User: The target is a phage tail protein.

Target sequence: MTAYVPGITETDLKKIVLAIQQLAAGRSNAVGSVTLAVGASSTTVTTANCAVGSVPILVPASANAAAEVGNGTMYVSAVANGAFTITHANSATTGRVFLWAVVG

Starting minibinder: SAEEEMRRFMRANPGELRRLIREAERLADEMMREGPSPDLRELLELARKYAREARREPSPQLYRALAALVIVLKRFRARS

Predicted structure:
């Protein structure tokens, strides 16, 4: 699976360290949840904390989400100011719940 | 809440956090041997620190942080 998210540069590392420290401390407001859209091949997450250079992180929070990861059918396909897009299986499966964080 | 959903998932799937812990430790050890820049070294030290903390006291915050660390480290390494 090929990621469309831009590569991480050395100059981004200081910002990344801070963002991760904030996640670990529970002080980040750049977190949320999303359920993958049923009957569609993409789902868009709208968040003011997302920018073109951001790295969205997705972790499964349900068995159906974990199965989607295991099937290799999902990836972040677009990152823009105010939103990121997840491409995934066009499936009737409900409850593919992910927790997300935006770093950067 | 999203935090309660994560706790429920983590209780049902304890292997997922353990997998992230081991992966973070592996990446940190391998990349530390490659002569990292000071900023990269700091990120690798965070990976080790949070892996240790998660082994002692798992939490949704550490799960998210370790997931972020693993993804970021893998992407940085891939750019060579």
């Amino acid at each position: 699976m090929t990621a469309y998210v831009p590569g991480i540069t050395e100059t981004d590392l200081k910002k990344i360290v801070l963002a991760i420290q904030q996640l670990a401390a529970g002080r980040s407001n750049a977190v949320g949840s999303v359920t993958l859209a049923v009957g569609a091949s993409s789902t868009t997450v709208t968040t003011a904390n997302c920018a073109v250079g951001s790295v969205p992180i997705l972790v499964p929070a349900s068995a159906n989400a974990a199965a989607e990861v295991g099937n290799g059918t999902m990836y972040v396909s677009a990152v823009a100011n105010g939103a990121f897009t997840i491409t995934h299986a066009n499936s009737a499966t409900t409850g593919r719940v992910f927790l997300w964080a935006v770093v950067g | 809440s999203a935090e309660e959903e994560m706790r429920r998932f983590m209780r049902a799937n304890p292997g997922e956090l353990r997998r992230l812990i081991r992966e973070a430790e592996r990446l940190a050890d391998e990349m530390m041997r490659e002569g990292p820049s000071p900023d990269l070294r700091e990120l690798l030290e965070l990976a080790r620190k949070y892996a240790r903390e998660a082994r002692r006291e798992p939490s949704p915050q550490l799960y998210r942080a370790l997931a972020a660390l693993v993804i970021v480290l893998k992407r940085f390494r891939a750019r060579s």

All structures and outcomes discussed here are a structural model's predictions, plausible but untested by experiment.

What does the change A67I do to the binder?

Reply: A67I is predicted to weaken binding, so the starting design remains the incumbent. Ala67, on binder helix 4, only grazes target Ile57 and Val59. Isoleucine rests against Val59, but binder Phe76 loses its contact with target Ile8. The added bulk may disturb the fit farther along the helix.

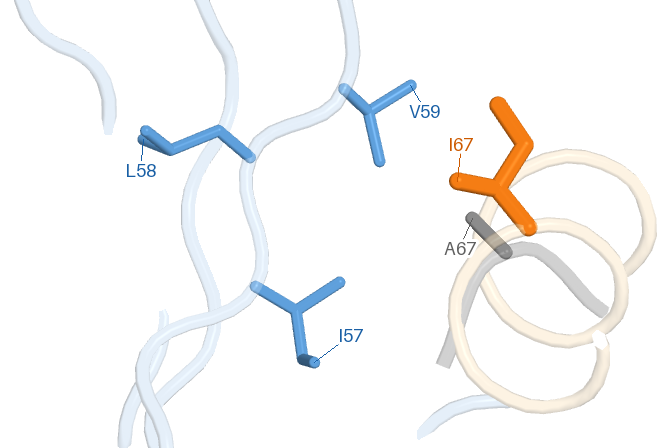
A67I, with the old side chain in gray, the new one in orange, and target Ile57, Leu58 and Val59 in blue. Each close-up shows one of several predicted models, with close polar atoms joined by dashes; the text counts only contacts that most of the models share.

User: What about L69K?

Reply: Predicted affinity falls sharply with L69K. Leu69, on binder helix 4, lies against target Ile20, whereas the mutant has no reliable placement on the target. A charged lysine probably suits this hydrophobic contact poorly.

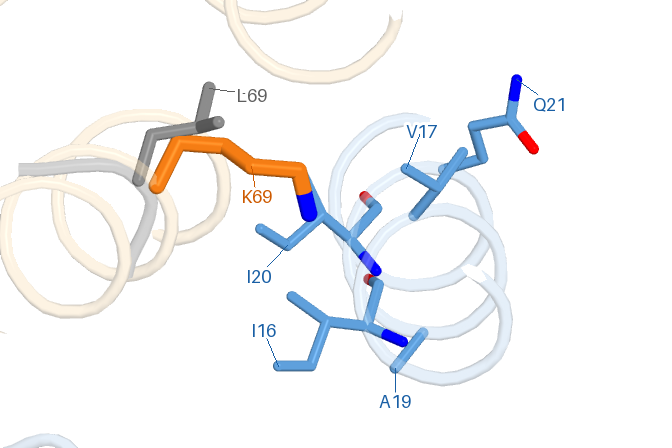
L69K laid onto the earlier design's pose, near target Ile16, Val17 and Ile20.

User: How does A68E fare?

Reply: The A68E mutant is expected to be a much weaker binder. Ala68, on binder helix 4, nestles against target Ile20 and Ile57. With glutamate, no convincing complex emerges, perhaps because a larger, charged group would have to be buried among nonpolar side chains.

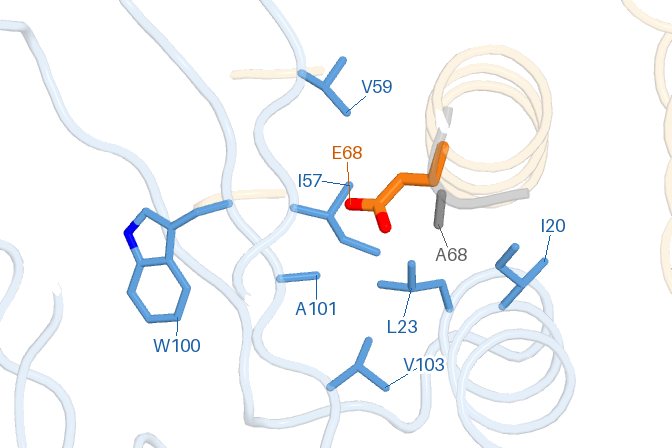
A68E among target residues including Ile20, Leu23 and Ile57.

User: And A65M?

Reply: The modelled interaction gets far weaker with A65M. Ala65, on binder helix 4, meets target Ala24, and the mutant's position on the target is uncertain. Methionine is also nonpolar, so lack of room is the likelier problem.

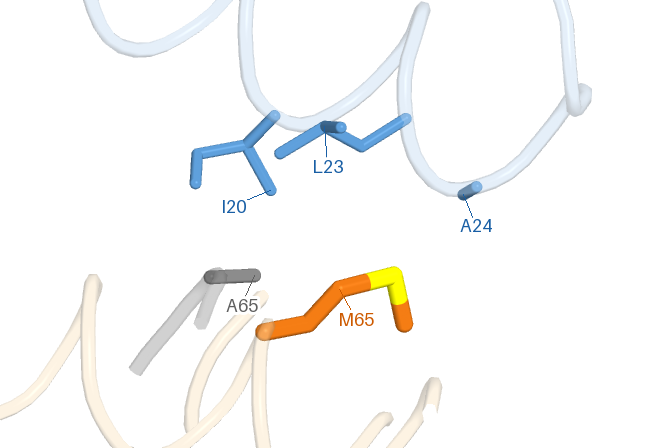
A65M beside target Ile20, Leu23 and Ala24.

User: What happens with R75F?

Reply: Predicted affinity is lower with R75F. On binder helix 4, Arg75 leans on target Val5, while phenylalanine meets target Thr2 and Ile8 instead. Binder Arg64 gains target Leu23, but binder Tyr63, Ala68 and Ile71 lose target Val59, Ile20 and Ile57, respectively. Those losses may outweigh what the ring adds.

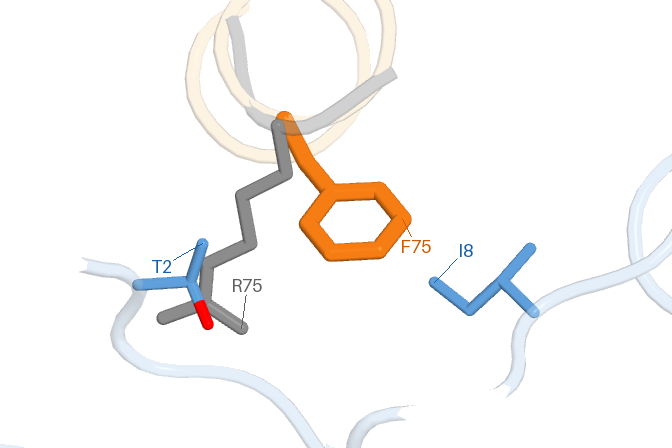
R75F near target Thr2 and Ile8, with the old binder laid onto the new pose.

User: What does L40Y do?

Reply: L40Y leaves predicted affinity about the same, and the incumbent stays. Leu40, on binder helix 3, skims target Glu10 and Leu13, and tyrosine skims only Leu13, suggesting room to spare. Elsewhere, binder Met6 gains target Val59, while binder Ser37 and Phe76 lose target Glu10 and binder Arg75 loses target Val5.

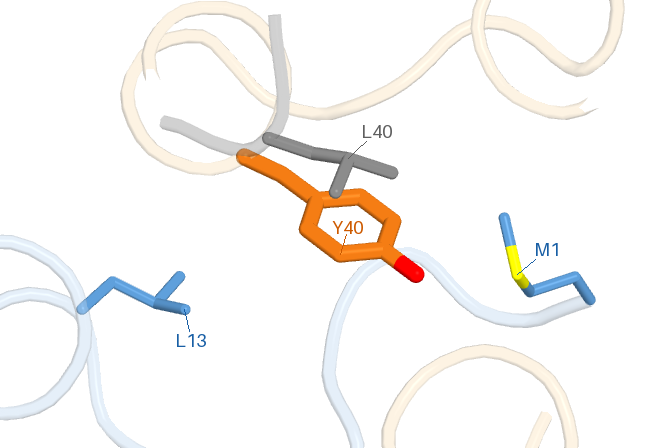
L40Y with target Met1 and Leu13.

User: And A2G?

Reply: The modelled interaction is essentially unchanged by A2G, which is not kept. Ala2, on binder helix 1, only brushes target Ser33 and Leu99, and glycine makes no lasting contact. There seems to be little to lose here.

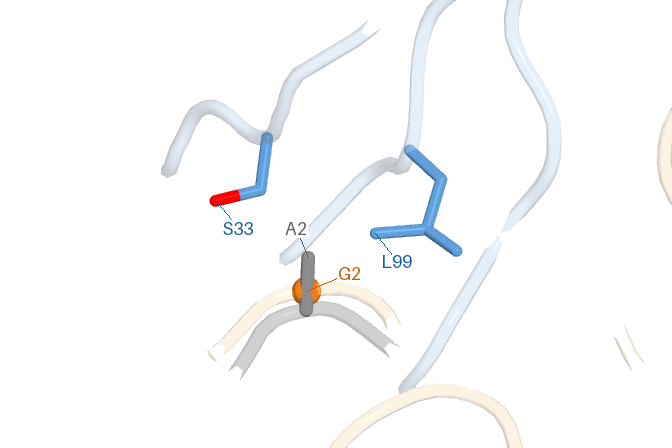
A2G near target Ser33 and Leu99.

User: What about L46I, A65I and A68L together?

Reply: This combination is predicted to weaken binding greatly. In the incumbent, Leu46 on helix 3 contacts target Val17 and Gln21, while binder Ala65 and Ala68 fit against target Ala24, Ile20 and Ile57. The mutant cannot be placed reliably. Crowding at the alanines would agree with the earlier mutants, but no single change can be blamed.

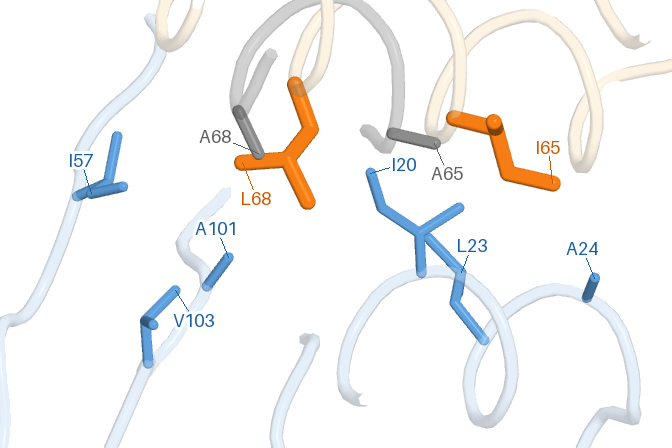
A68L and A65I with target Ile20, Leu23, Ala24 and Ile57.

User: How does V72L fare?

Reply: V72L is predicted to strengthen binding, and this mutant becomes the incumbent. Val72, on binder helix 4, touches target Ile16, whereas leucine reaches target Ile8, Val55 and Val103, plausibly filling that hydrophobic patch better. Binder Arg64 also gains a hydrogen bond to the backbone of target Trp100, although binder Ala68 loses target Ile20 and binder Phe76 loses target Glu10.

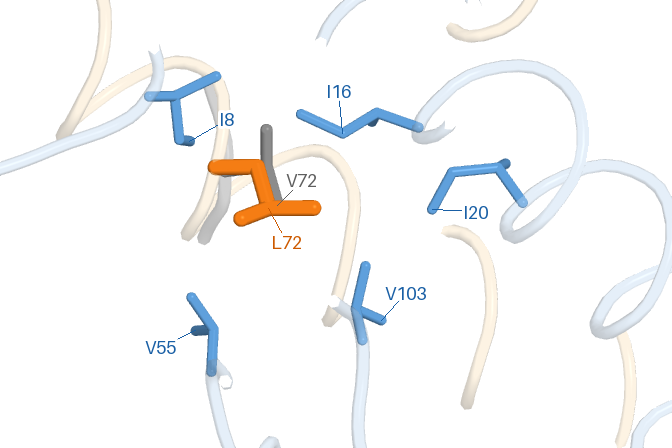
V72L among target Ile8, Ile16, Val55 and Val103.

User: What do L46M, A65I and A67L do on that background?

Reply: Predicted affinity is far lower with these changes, so they are dropped. Binder Leu46 lies along target Val17, Ile20 and Gln21, binder Ala65 meets target Ala24, and binder Ala67 grazes target Ile57 and Val59. The mutant yields no trustworthy arrangement to compare. Enlarging position 65 is again a suspect, though the other changes may contribute.

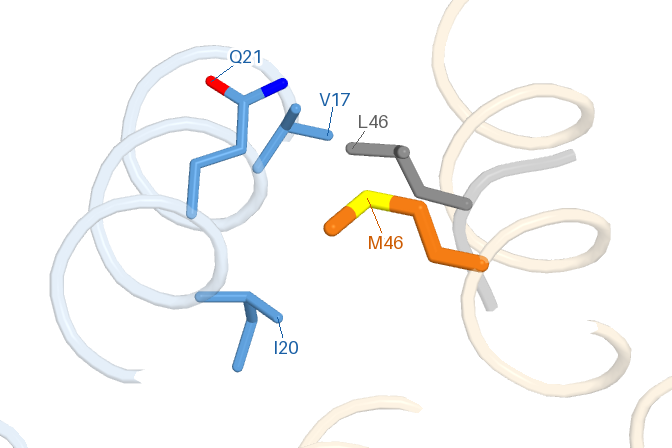
L46M beside target Val17, Ile20 and Gln21.

User: What about R64A?

Reply: R64A makes the modelled interaction much weaker. Arg64, on binder helix 4, rests on target Val31 and Leu99 and hydrogen-bonds to the backbone of target Gly32 and Trp100. Alanine's side chain cannot form those bonds and only brushes target Leu23, Val59 and Leu99. Binder Ala68 and Ile71 also lose target Ile57, and binder Phe9 loses target Pro60, suggesting that arginine steadies the wider interface.

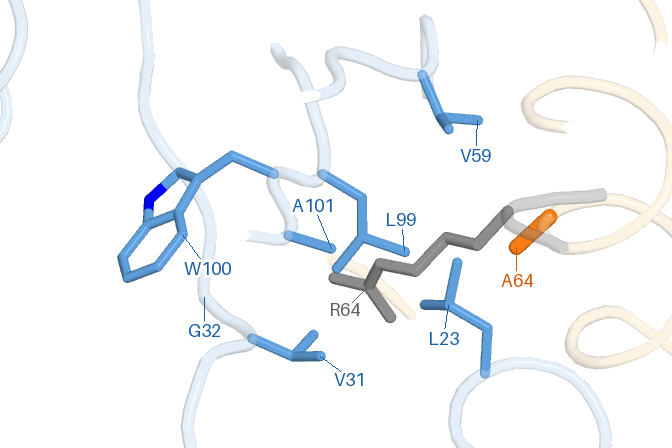
R64A with target Val31, Gly32, Leu99 and Trp100.

User: And A2G, Q61A and L72F together?

Reply: This mutant is expected to be a weaker binder than the incumbent. Binder position 2 stays marginal, and position 61 on helix 4 touches target Ala24 either way. Phenylalanine at 72 keeps target Ile8 but trades target Val55 and Val103 for Leu13 and Ile16, while binder Arg79 loses its hydrogen bond to the target Ile8 backbone. The ring may fit less well, but its effect is not isolated.

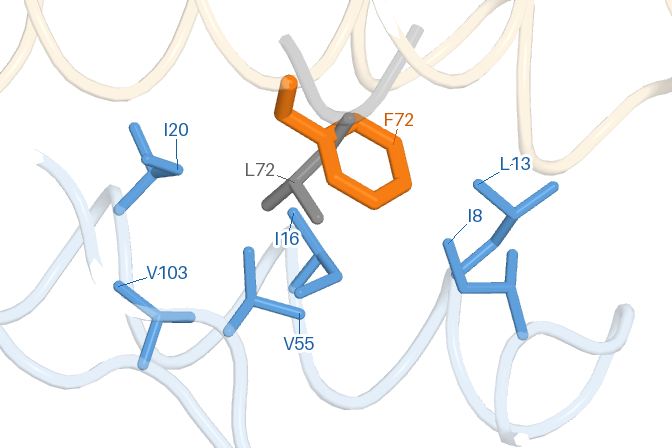
L72F among target Ile8, Leu13, Ile16, Val55 and Val103.

User: What happens with F9R, R64V and R75N?

Reply: Predicted affinity falls steeply. Phe9, on binder helix 1, covers target Pro60 through Ala63 and Ala66; arginine covers less of that stretch but hydrogen-bonds to the backbone of target Pro60 and Ala61. Binder Val64 touches target Leu23 without arginine's backbone bonds, and binder Asn75 scarcely reaches target Val5. Binder Leu72 also exchanges target Val55 and Val103 for Ile20. Losing Arg64 probably contributes, given R64A.

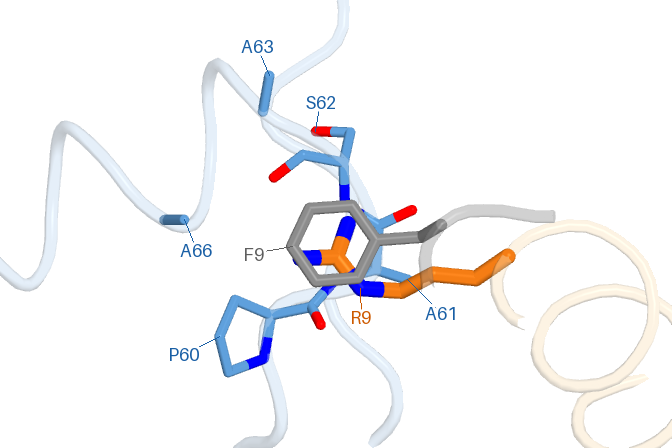
F9R alongside target Pro60, Ala61, Ser62, Ala63 and Ala66.

User: What does R75Y do?

Reply: Predicted affinity rises sharply with R75Y, which joins V72L in the incumbent. Where binder Arg75 touches target Val5, tyrosine lies against target Val76 and Val79, and the binder shifts position. On helix 1, binder Glu5 gains target Ser62 and a hydrogen bond to the target Ala63 backbone, binder Met6 moves from target Leu99 to Pro60, and binder Phe9 leaves target Pro60 and Ala61.

A ring suits the valines, but that cannot be the whole explanation, since R75F is predicted to weaken binding in the starting design. Tyrosine's hydroxyl, the presence of binder Leu72, or both may favor the new arrangement.

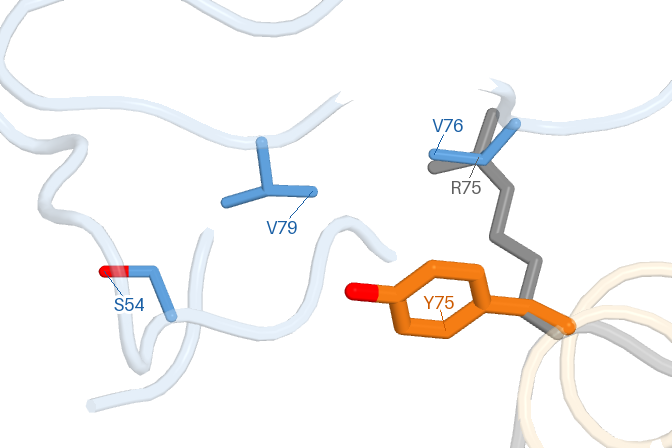
R75Y near target Ser54, Val76 and Val79, with the old binder laid onto the new pose.

User: How about L72I?

Reply: L72I is predicted to weaken binding substantially, so the incumbent stays. In the shifted arrangement, binder Leu72 only grazes target Ile16, Val55 and Pro56. Isoleucine meets target Tyr4 and Ile16, and the binder moves again: its Glu5 loses the new contacts, its Met6 returns to target Leu99, and its Phe9 regains target Ala61. Branching close to the backbone may, in this sequence, undo the favorable placement.

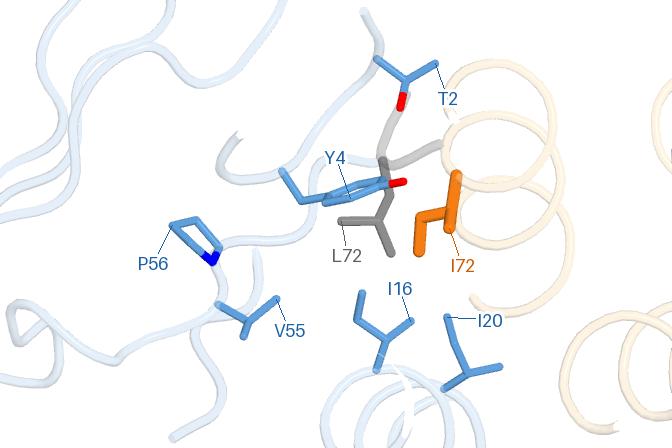
L72I with target Tyr4, Ile16, Val55 and Pro56.

User: And E16A, D39E and L72I together?

Reply: The modelled interaction gets stronger, and this mutant becomes the incumbent. Binder Ile72 now sits against target Val55 and Ile57. Position 16, on binder helix 2, only brushes target Gly70 before and after. On helix 3, binder Glu39 keeps Asp39's contacts with target Glu10, Leu13 and Lys14 and remains near Glu10's like charge, but lacks the backbone hydrogen bond to Glu10 and the salt bridge to Lys14.

Elsewhere, binder Arg19 gains a hydrogen bond to target Asn71, binder Gly35 pairs backbone to backbone with target Ala3, and binder Leu40 settles on target Leu13, while binder Gln61 leaves target Gly26. Since L72I alone fares so differently, E16A, D39E or both apparently alter how isoleucine fits. Their own contacts do not explain how.

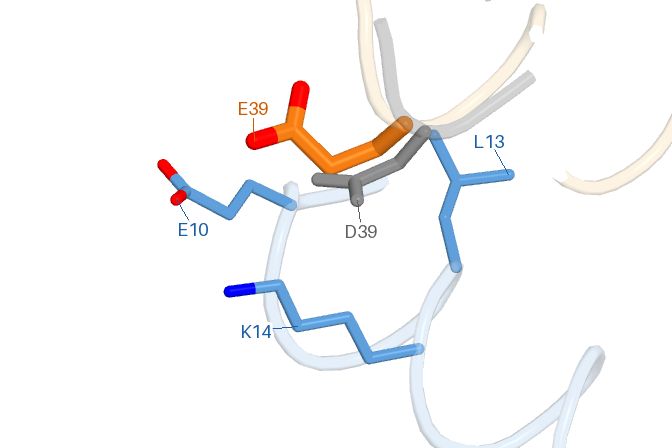
D39E beside target Glu10, Leu13 and Lys14.

User: What about F9M, E42N and R79L?

Reply: Predicted affinity holds about level, and these changes are not kept. Binder Met9 covers target Ala63, Ala66 and Ala67 as phenylalanine does. On helix 3, binder Asn42 only grazes target Val17, which Glu42 rests on. On helix 4, binder Leu79 skims target Pro6 and Ile8, giving up arginine's contact with target Val5 and its hydrogen bonds to the backbone of target Pro6, Gly53 and Ser54. New hydrogen bonds from binder Ser37 and the Glu39 backbone to target Glu10 may compensate.

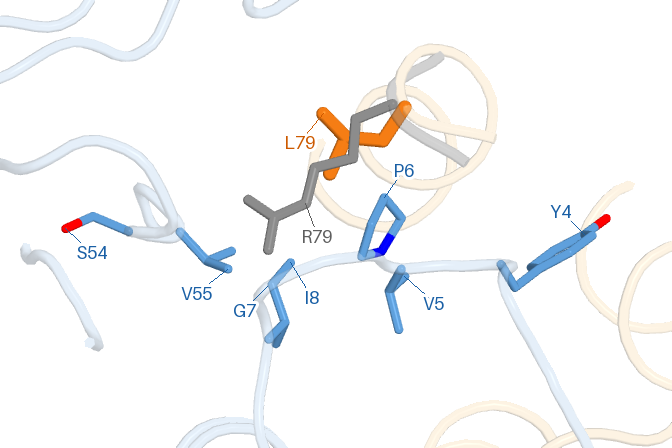
R79L near target Val5, Pro6, Ile8 and Ser54.

User: Which design is best overall, and what does this target want from a binder?

Reply: The best design carries E16A, D39E, V72I and R75Y. It is expected to be a much stronger binder than the start, and its interface is predicted with confidence.

Its sequence is: SAEEEMRRFMRANPGALRRLIREAERLADEMMREGPSPELRELLELARKYAREARREPSPQLYRALAALVIILKYFRARS

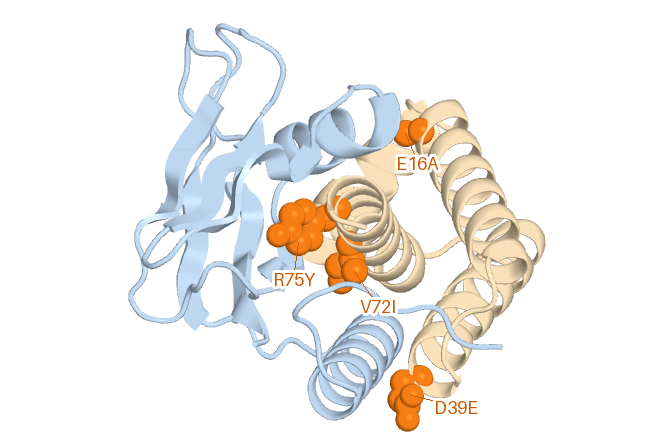
The final complex, with the target in pale blue, the binder in pale orange, and side chains that differ from the start as orange spheres.

The predictions favor a hydrophobic face on binder helices 3 and 4, with binder Leu43, Leu46, Tyr50 and Leu69 covering the target helix around Ile16, Val17, Ile20 and Ala24. They favor small alanines at binder positions 65, 67 and 68, arginine at 64 to reach the target backbone, and tyrosine at 75 against target Val76 and Val79. Binder position 72 suits leucine or isoleucine, depending on the rest of the sequence. Binder positions 2 and 40 appear tolerant, as do 9, 42 and 79 for the combination of methionine, asparagine and leucine.

The predictions argue against charge at binder positions 68 and 69, added bulk at the closely fitted alanines, and shortening Arg64. They also warn against treating similar side chains as interchangeable at 72 and 75, where a small chemical difference may move the whole binder.